# Recognising a helical face and a strand edge on a DUF3630 protein

A site that combines greasy helices with an exposed β-strand poses two chemical problems at once. Nonpolar side chains must be covered by a partner of matching shape, while the strand's backbone needs precisely placed hydrogen bonds. The DUF3630 domain-containing protein from Gammaproteobacteria presents such a site, approached here with an 88-residue minibinder. Every structure and binding effect described below is inferred by computation, not seen in an experiment.

Target sequence: MAEKALFHQVHMKNGHKSWWDVVPAQSAKHAAACFQNNDIAVINVDCLGWCLVELAWDGNNVVFRANTDVCDCYFEPGVLGYDFLMNYFQVAVGEIMESVRESYDY

Starting binder: VSSENEMTLHELLDAMPEEERRRIIRKLMESIEAGDGEAFLAVQSELAEAFMRIMGADPKKDYVLIDVRPSKRGKPLVQELVLTIRAQ

This is the structural model for those sequences.
């Protein structure tokens, strides 16, 4: 339950192309803000609900991973949504470390 | 109950040499306190690597997932970090 984050499918265009992407955010407004700029217009934001978030390590790199109803998403440093997931994970692990400290002489 | 392909952070730390455990705990706590995302991920890589070594897994054939779950000990307000091996 605490390992889930709210995800959004953001539909966009830039004049002659349209596409969509998925981002974790606390609201549709925050999700749209991740993408909107001078060249990109947000057409619509669909809420995907609360999705499980995990770290995936392939022997060299660690990335955030989430499975949503529309796609499997991966977030590396510099990708929109990365900072949101990093903060989520660091807070959660920080709370866990209090229990770890009590178990080991620190 | 732990499966053959997963461990909690507590279980993984218990399986490590003491000096490695102390270093990892210190690095993890320091990265969180500083808000240092790069250092945080570096420690996650160290945990995953140690987990692979302890489980006898091959990073060419397997990968590691790390997630936060409610405690298996029936304490729903207590969370655990869980490492899992998956085939690529």
């Amino acid at each position: 339950m605490a390992e889930k984050a709210l995800f959004h499918q953001v539909h966009m265009k830039n004049g002659h192309k349209s596409w969509w992407d998925v981002v974790p955010a606390q609201s549709a407004k925050h999700a749209a803000a991740c993408f909107q700029n001078n060249d990109i217009a947000v057409i619509n934001v669909d809420c995907l609900g609360w999705c499980l978030v995990e770290l995936a390590w392939d022997g060299n790199n660690v990335v955030f991973r989430a499975n949503t109803d529309v796609c499997d998403c991966y977030f590396e440093p510099g990708v929109l949504g990365y900072d949101f997931l990093m903060n989520y994970f660091q807070v959660a692990v920080g709370e866990i470390m209090e229990s770890v400290r009590e178990s080991y002489d620190y | 109950v732990s499966s053959e392909n997963e461990m909690t952070l507590h279980e993984l730390l218990d399986a490590m040499p003491e000096e490695e455990r102390r270093r990892i705990i210190r690095k993890l706590m320091e990265s969180i306190e500083a808000g240092d995302g790069e250092a945080f991920l570096a420690v996650q890589s160290e945990l995953a690597e140690a987990f692979m070594r302890i489980m006898g897994a091959d990073p060419k054939k397997d990968y590691v997932l790390i997630d936060v779950r409610p405690s298996k000990r029936g304490k729903p307000l207590v969370q655990e970090l869980v490492l899992t091996i998956r085939a690529q």

The binder's first two helices lie against the target's helical face around V93, M97 and V100, reaching to Y104. Its third helix spans target F89 and W57, and its second strand pairs with target L55 and W57. Each mutant is built from and compared with the current lead, initially the starting binder.

## 1. Mutant M29->F + Q44->M

The pair gives a predicted gain and becomes the current lead. In the binder's second helix, F29 keeps methionine's contact with target M97 and meets R101 in place of Y106. In the third helix, M44 rests against target L55, as glutamine did. A nonpolar side chain plausibly suits that leucine better than an amide, although neither substitution is tested alone.

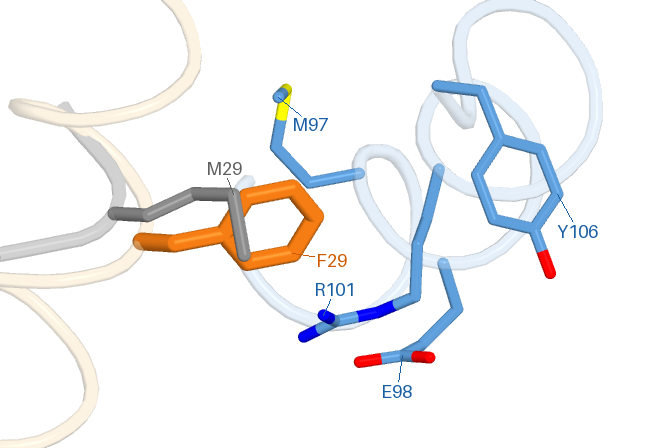
M29->F is shown beside target M97, E98, R101 and Y106, with the old side chain gray, the new one orange and target residues blue. These views use one predicted model apiece and draw its polar contacts as dashes; a bond that most other predictions lack is treated as absent in the text.

## 2. Mutant L13->M + R22->N + V64->I + L77->F

Predicted affinity falls. Binder M13 retains target Y104 but gives up V100, which may loosen the first helix. N22 settles against target Y106, I64 preserves valine's backbone pairing with target W57, and the loop residue F77 finds no lasting partner. Binder S45 also loses its hydrogen bond to target W57.

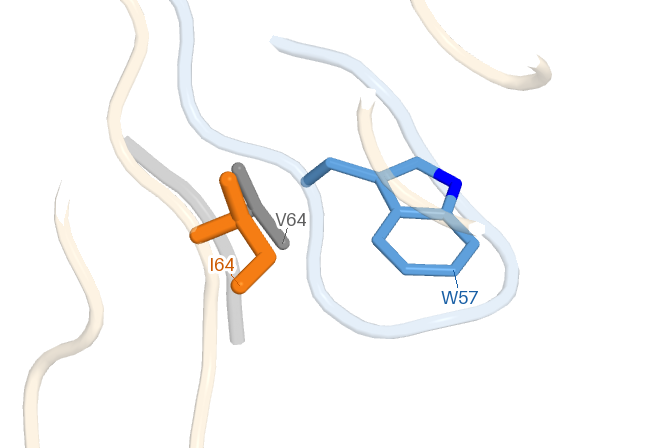
V64->I is shown with target W57.

## 3. Mutant L9->V + G37->T

The result is a predicted loss. Both binder positions previously only grazed the target; V9 now contacts target M97, and T37 contacts M86. Meanwhile, binder L13 and I25 both lose target V100, so the new contacts may come at the expense of covering that valine.

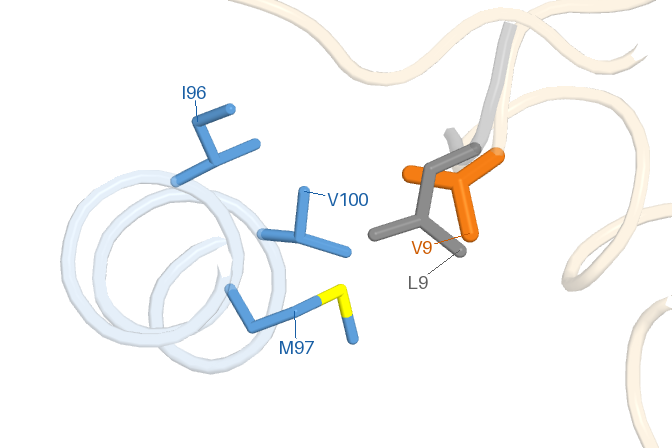
L9->V is shown near target I96, M97 and V100.

## 4. Mutant I32->H + F40->I + V64->W + L65->N

Here predicted affinity declines despite new hydrogen bonds, from binder H32 to the backbone of target Q90 and from N65 to target E54. W64 spreads over target L55, A56, W57 and V62, but binder S45 and A48 lose W57, and the smaller I40 no longer reaches target V93. The tryptophan may be displacing the third helix from W57.

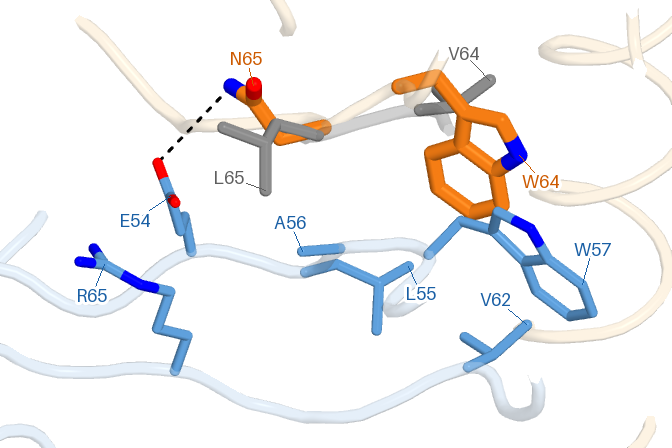
V64->W + L65->N is shown among target E54, L55, A56, W57, V62 and R65.

## 5. Mutant L9->Q + L28->A + Y63->R + L77->I

A large predicted loss follows, and the complex cannot be modelled reliably. In the current lead, binder L28 covers target M97 and Y63 hydrogen-bonds to target R65, while L9 and L77 are peripheral. Alanine would shrink that cover, and arginine would bring a positive charge near R65, but both explanations are conjecture.

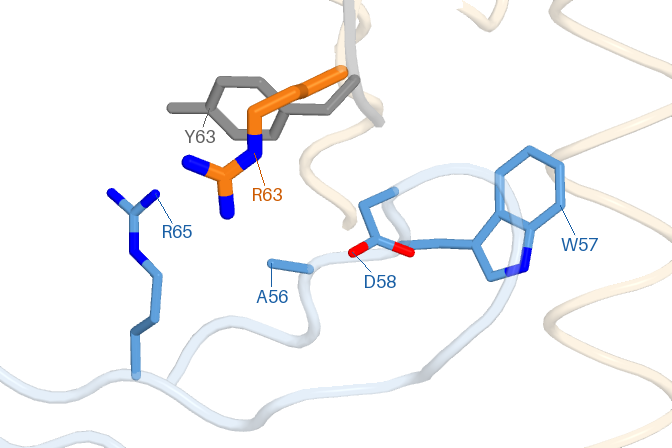
Y63->R is shown near target A56, W57, D58 and R65, with the mutant superposed on the earlier design's pose.

## 6. Mutant F40->M + A48->V

Predicted affinity falls sharply. M40 keeps phenylalanine's contacts with target F89, Q90 and V93, and V48 still touches target W57. The differences lie nearby: binder M44 moves from target L55 to F89, and the hydrogen bonds from binder S45 and Y63 disappear. Valine, branched and less suited to helices than alanine, may disturb the seating of the third helix.

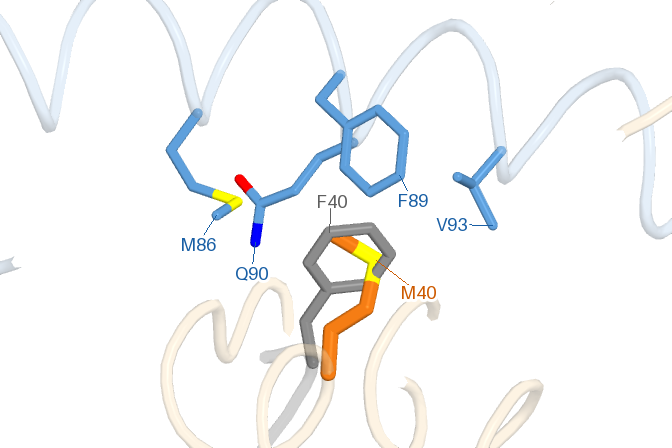
F40->M is shown against target M86, F89, Q90 and V93.

## 7. Mutant I25->T + F40->H + E49->Q + Q88->Y

This combination brings a large predicted loss, with no dependable binding geometry. Binder I25 had covered target M97, V100 and Y104, and F40 had covered F89, Q90 and V93, so polar groups replace hydrocarbon at two largely nonpolar patches. That is a plausible cause, though inseparable from the substitutions at binder E49, beside target W57, and at the marginal Q88.

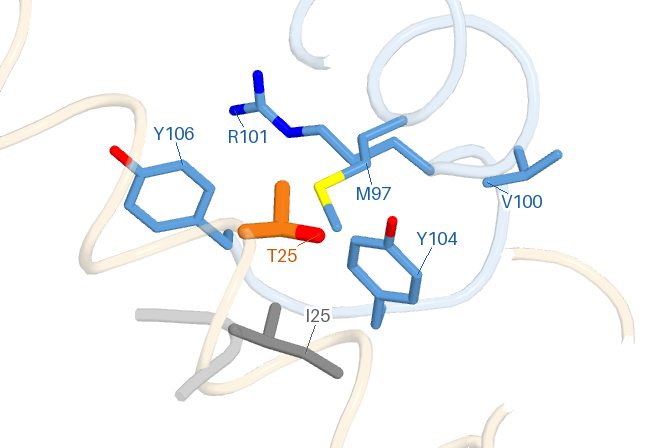
I25->T is shown with target M97, V100, R101, Y104 and Y106.

## 8. Mutant A48->M + P70->L

The mutant registers a predicted loss. M48 reaches past target W57 to V62, but binder S45 loses both its contact and its hydrogen bond with W57, again suggesting little spare room at position 48. In the second strand, L70 only brushes target E3, against which proline had rested.

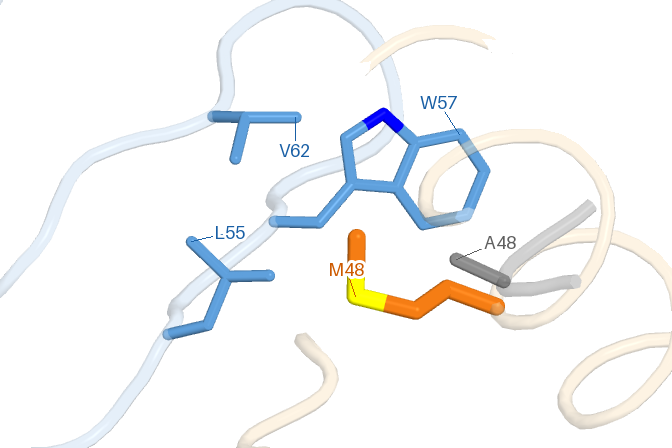
A48->M is shown beside target L55, W57 and V62.

## 9. Mutant D14->L + I66->K

Predicted affinity drops steeply, and the binder sits differently on the target. I66 had paired with the backbone of target L55 and lain against its side chain; K66 maintains neither interaction. A charged lysine is probably a poor match for this nonpolar position. L14 also exchanges aspartate's hydrogen bond to target Y104 for a simple contact.

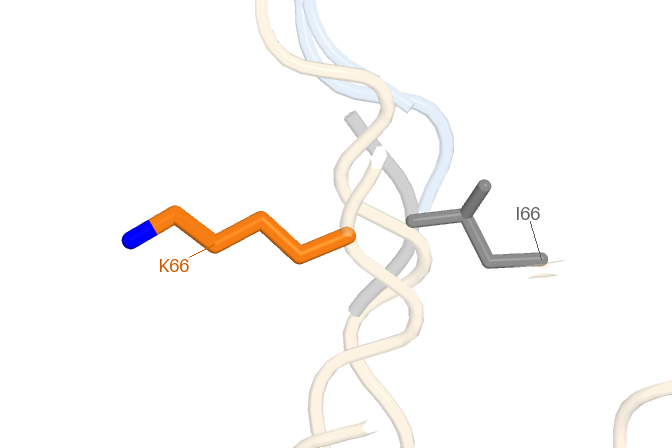
I66->K is shown with the old binder superposed on the new pose and no target residue near enough to draw.

## 10. Mutant F29->D + F40->A + E49->R + V68->A

Predicted affinity is essentially unchanged, although the binder repositions. D29 gives up target M97 but forms a salt bridge with R101, and R49 stays against target W57. A68 trades target E3, F89 and A92 for I96, while A40 loses contact with the target. The salt bridge may offset the lost packing; evidently an aromatic ring at binder position 40 is dispensable in this combination.

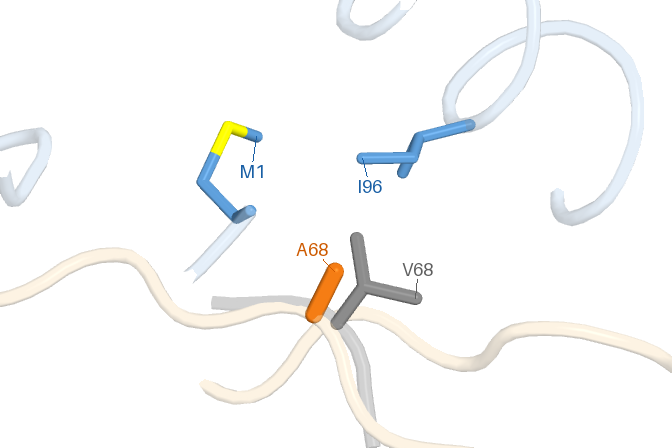
V68->A is shown near target M1 and I96, with the old binder superposed on the new pose.

## 11. Mutant F29->I + E49->K + D67->T + I85->V

Again there is no appreciable change in predicted affinity, and the current lead stands. I29 retains target M97 and R101 and adds Y106, K49 remains against target W57, and V85 stays off the interface. T67 removes a negative charge beside target E54, but any benefit may be cancelled by the loss of contacts such as binder V68 with target E3.

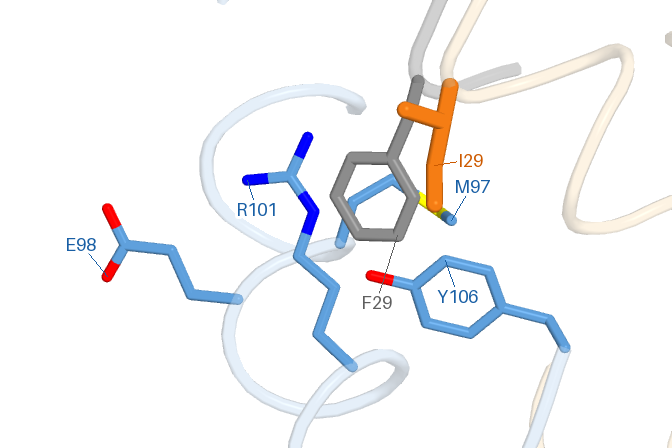
F29->I is shown with target M97, E98, R101 and Y106.

## 12. Mutant A48->V + P70->H

The predicted loss is large, even though H70 forms a backbone hydrogen bond with target M1. V48 still touches target W57, but as in mutant 6, binder M44 leaves target L55 and S45 loses its hydrogen bond to W57. The same pattern with a different accompanying substitution points toward the valine.

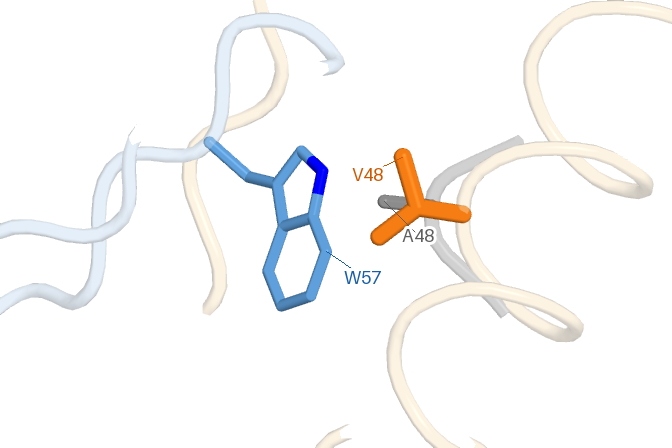
A48->V is shown beside target W57.

## 13. Mutant H10->W + V68->Y

Predicted affinity falls. W10 covers target V100 and Y104, where histidine made only glancing contact, and Y68 extends to target M1, V93 and I96 while losing A92. However, binder L13 loses target V100, and D14 and R21 lose their interactions with Y104. The larger rings appear to displace existing contacts as they make their own.

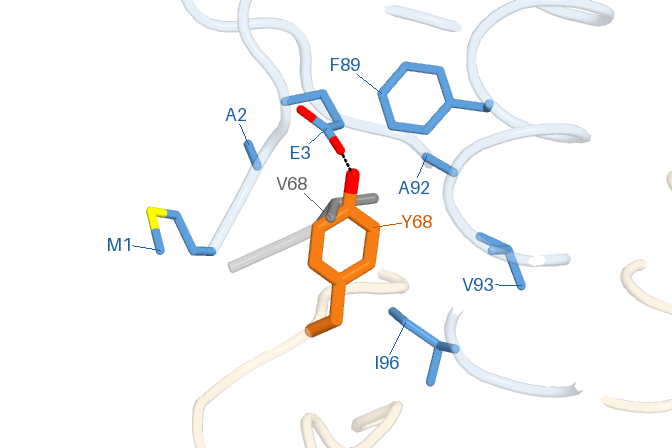
V68->Y is shown among target M1, A2, E3, F89, A92, V93 and I96.

## 14. Mutant A48->Y + V64->M

These substitutions produce a large predicted loss. Y48 touches target W57 and G59, and M64 preserves the strand pairing with W57. Yet binder M44 again leaves target L55, while E49 loses its contact with W57 and S45 its hydrogen bond. Crowding around the target's tryptophan is a reasonable inference.

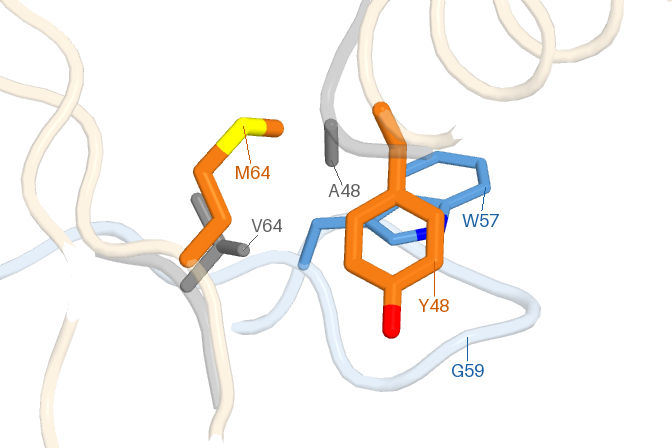
A48->Y + V64->M is shown with target W57 and G59.

## 15. Mutant D67->Q + L77->S + Q79->Y + I85->L

Predicted affinity rises, and this mutant becomes the current lead. Q67 replaces the like-charge encounter with target E54 by a hydrogen bond. In the third strand, Y79 keeps target A2 and I96 and adds M1. S77 only skims the target, and L85 stays clear of it. Since T67 removed the charge in mutant 11 without a net predicted gain, the hydrogen bond or the tyrosine may matter more than neutralisation alone.

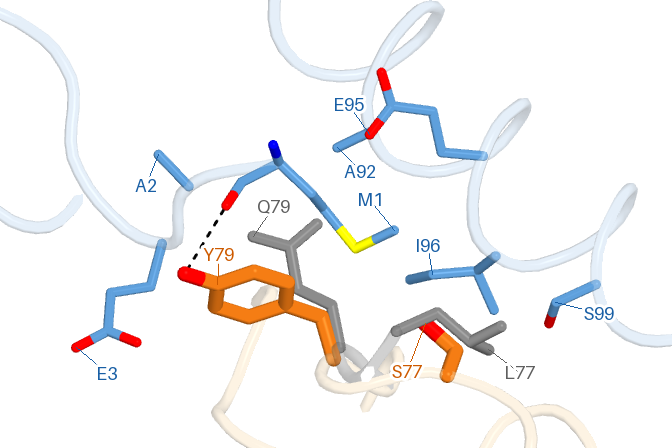
Q79->Y + L77->S is shown near target M1, A2, E3, A92, E95, I96 and S99.

## 16. Mutant S31->L + E80->I

A large predicted loss results. L31 lacks the backbone hydrogen bond that serine made with target Q90, and binder L28 and I32 both lose target V93, suggesting that the second helix is unsettled. I80, like glutamate, hardly reaches target I96. These modest changes do not fully explain the size of the effect.

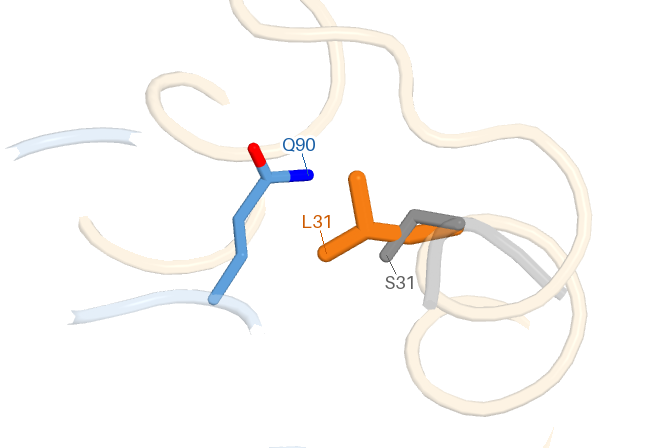
S31->L is shown beside target Q90.

## 17. Mutant I25->W + E33->Y + L41->Y + V68->L

Predicted affinity falls substantially. Y33 forfeits glutamate's salt bridge with target R101. W25 gains target V100 and R101 but loses Y106, as does binder R22. Y41 leaves target Y82 and hydrogen-bonds to the backbone of V62, while L68 exchanges target A2 for A92. The lost salt bridge and the added bulk may both contribute.

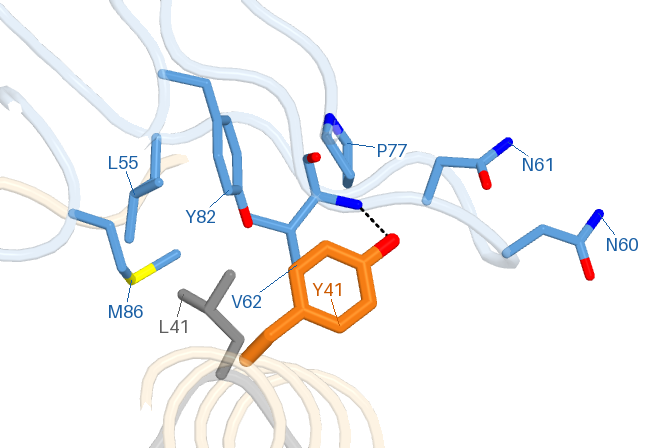
L41->Y is shown among target L55, N60, N61, V62, P77, Y82 and M86.

## What the predictions favor at this site

The best design is mutant 15, which carries M29->F + Q44->M + D67->Q + L77->S + Q79->Y + I85->L. Its interface is confidently modelled, and it shows a large predicted gain over the starting binder.

Final binder: VSSENEMTLHELLDAMPEEERRRIIRKLFESIEAGDGEAFLAVMSELAEAFMRIMGADPKKDYVLIQVRPSKRGKPSVYELVLTLRAQ

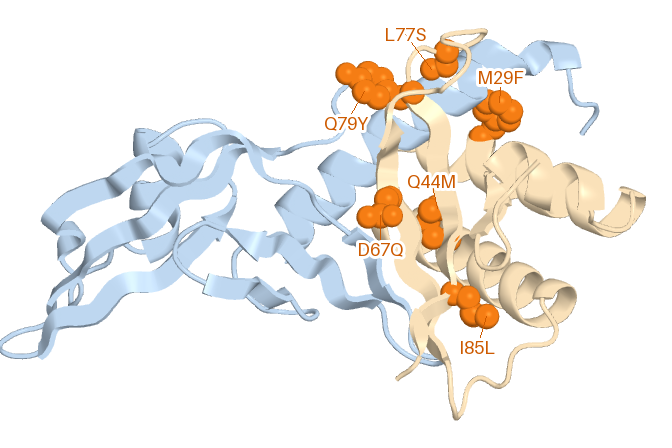
The whole final complex is shown with the target pale blue, the binder pale orange and side chains differing from the start as orange spheres.

Because substitutions always come in groups, preferences at single positions remain inferences. On the target's helical face, the predictions favor medium-sized nonpolar side chains at binder positions 25, 28 and 32, covering target V93 and M97, with the first helix reaching V100 and Y104. Binder S31 and E33 supply polar links to target Q90 and R101. Binder positions 29, 40 and 49 each tolerate quite different side chains in some combinations.

Along the strand edge, the favored binder keeps V64 and I66 paired with target W57 and L55, methionine at position 44 against L55, and a small alanine at position 48 beside W57. A neutral hydrogen-bonding side chain at binder position 67 suits target E54, and an aromatic one at 79 spans the target's N-terminus and I96.

The predictions discourage enlarging binder positions 48, 64 or 68, placing a charge at 66, and adding bulk that wins new contacts while displacing established ones around target L55, W57 and V100.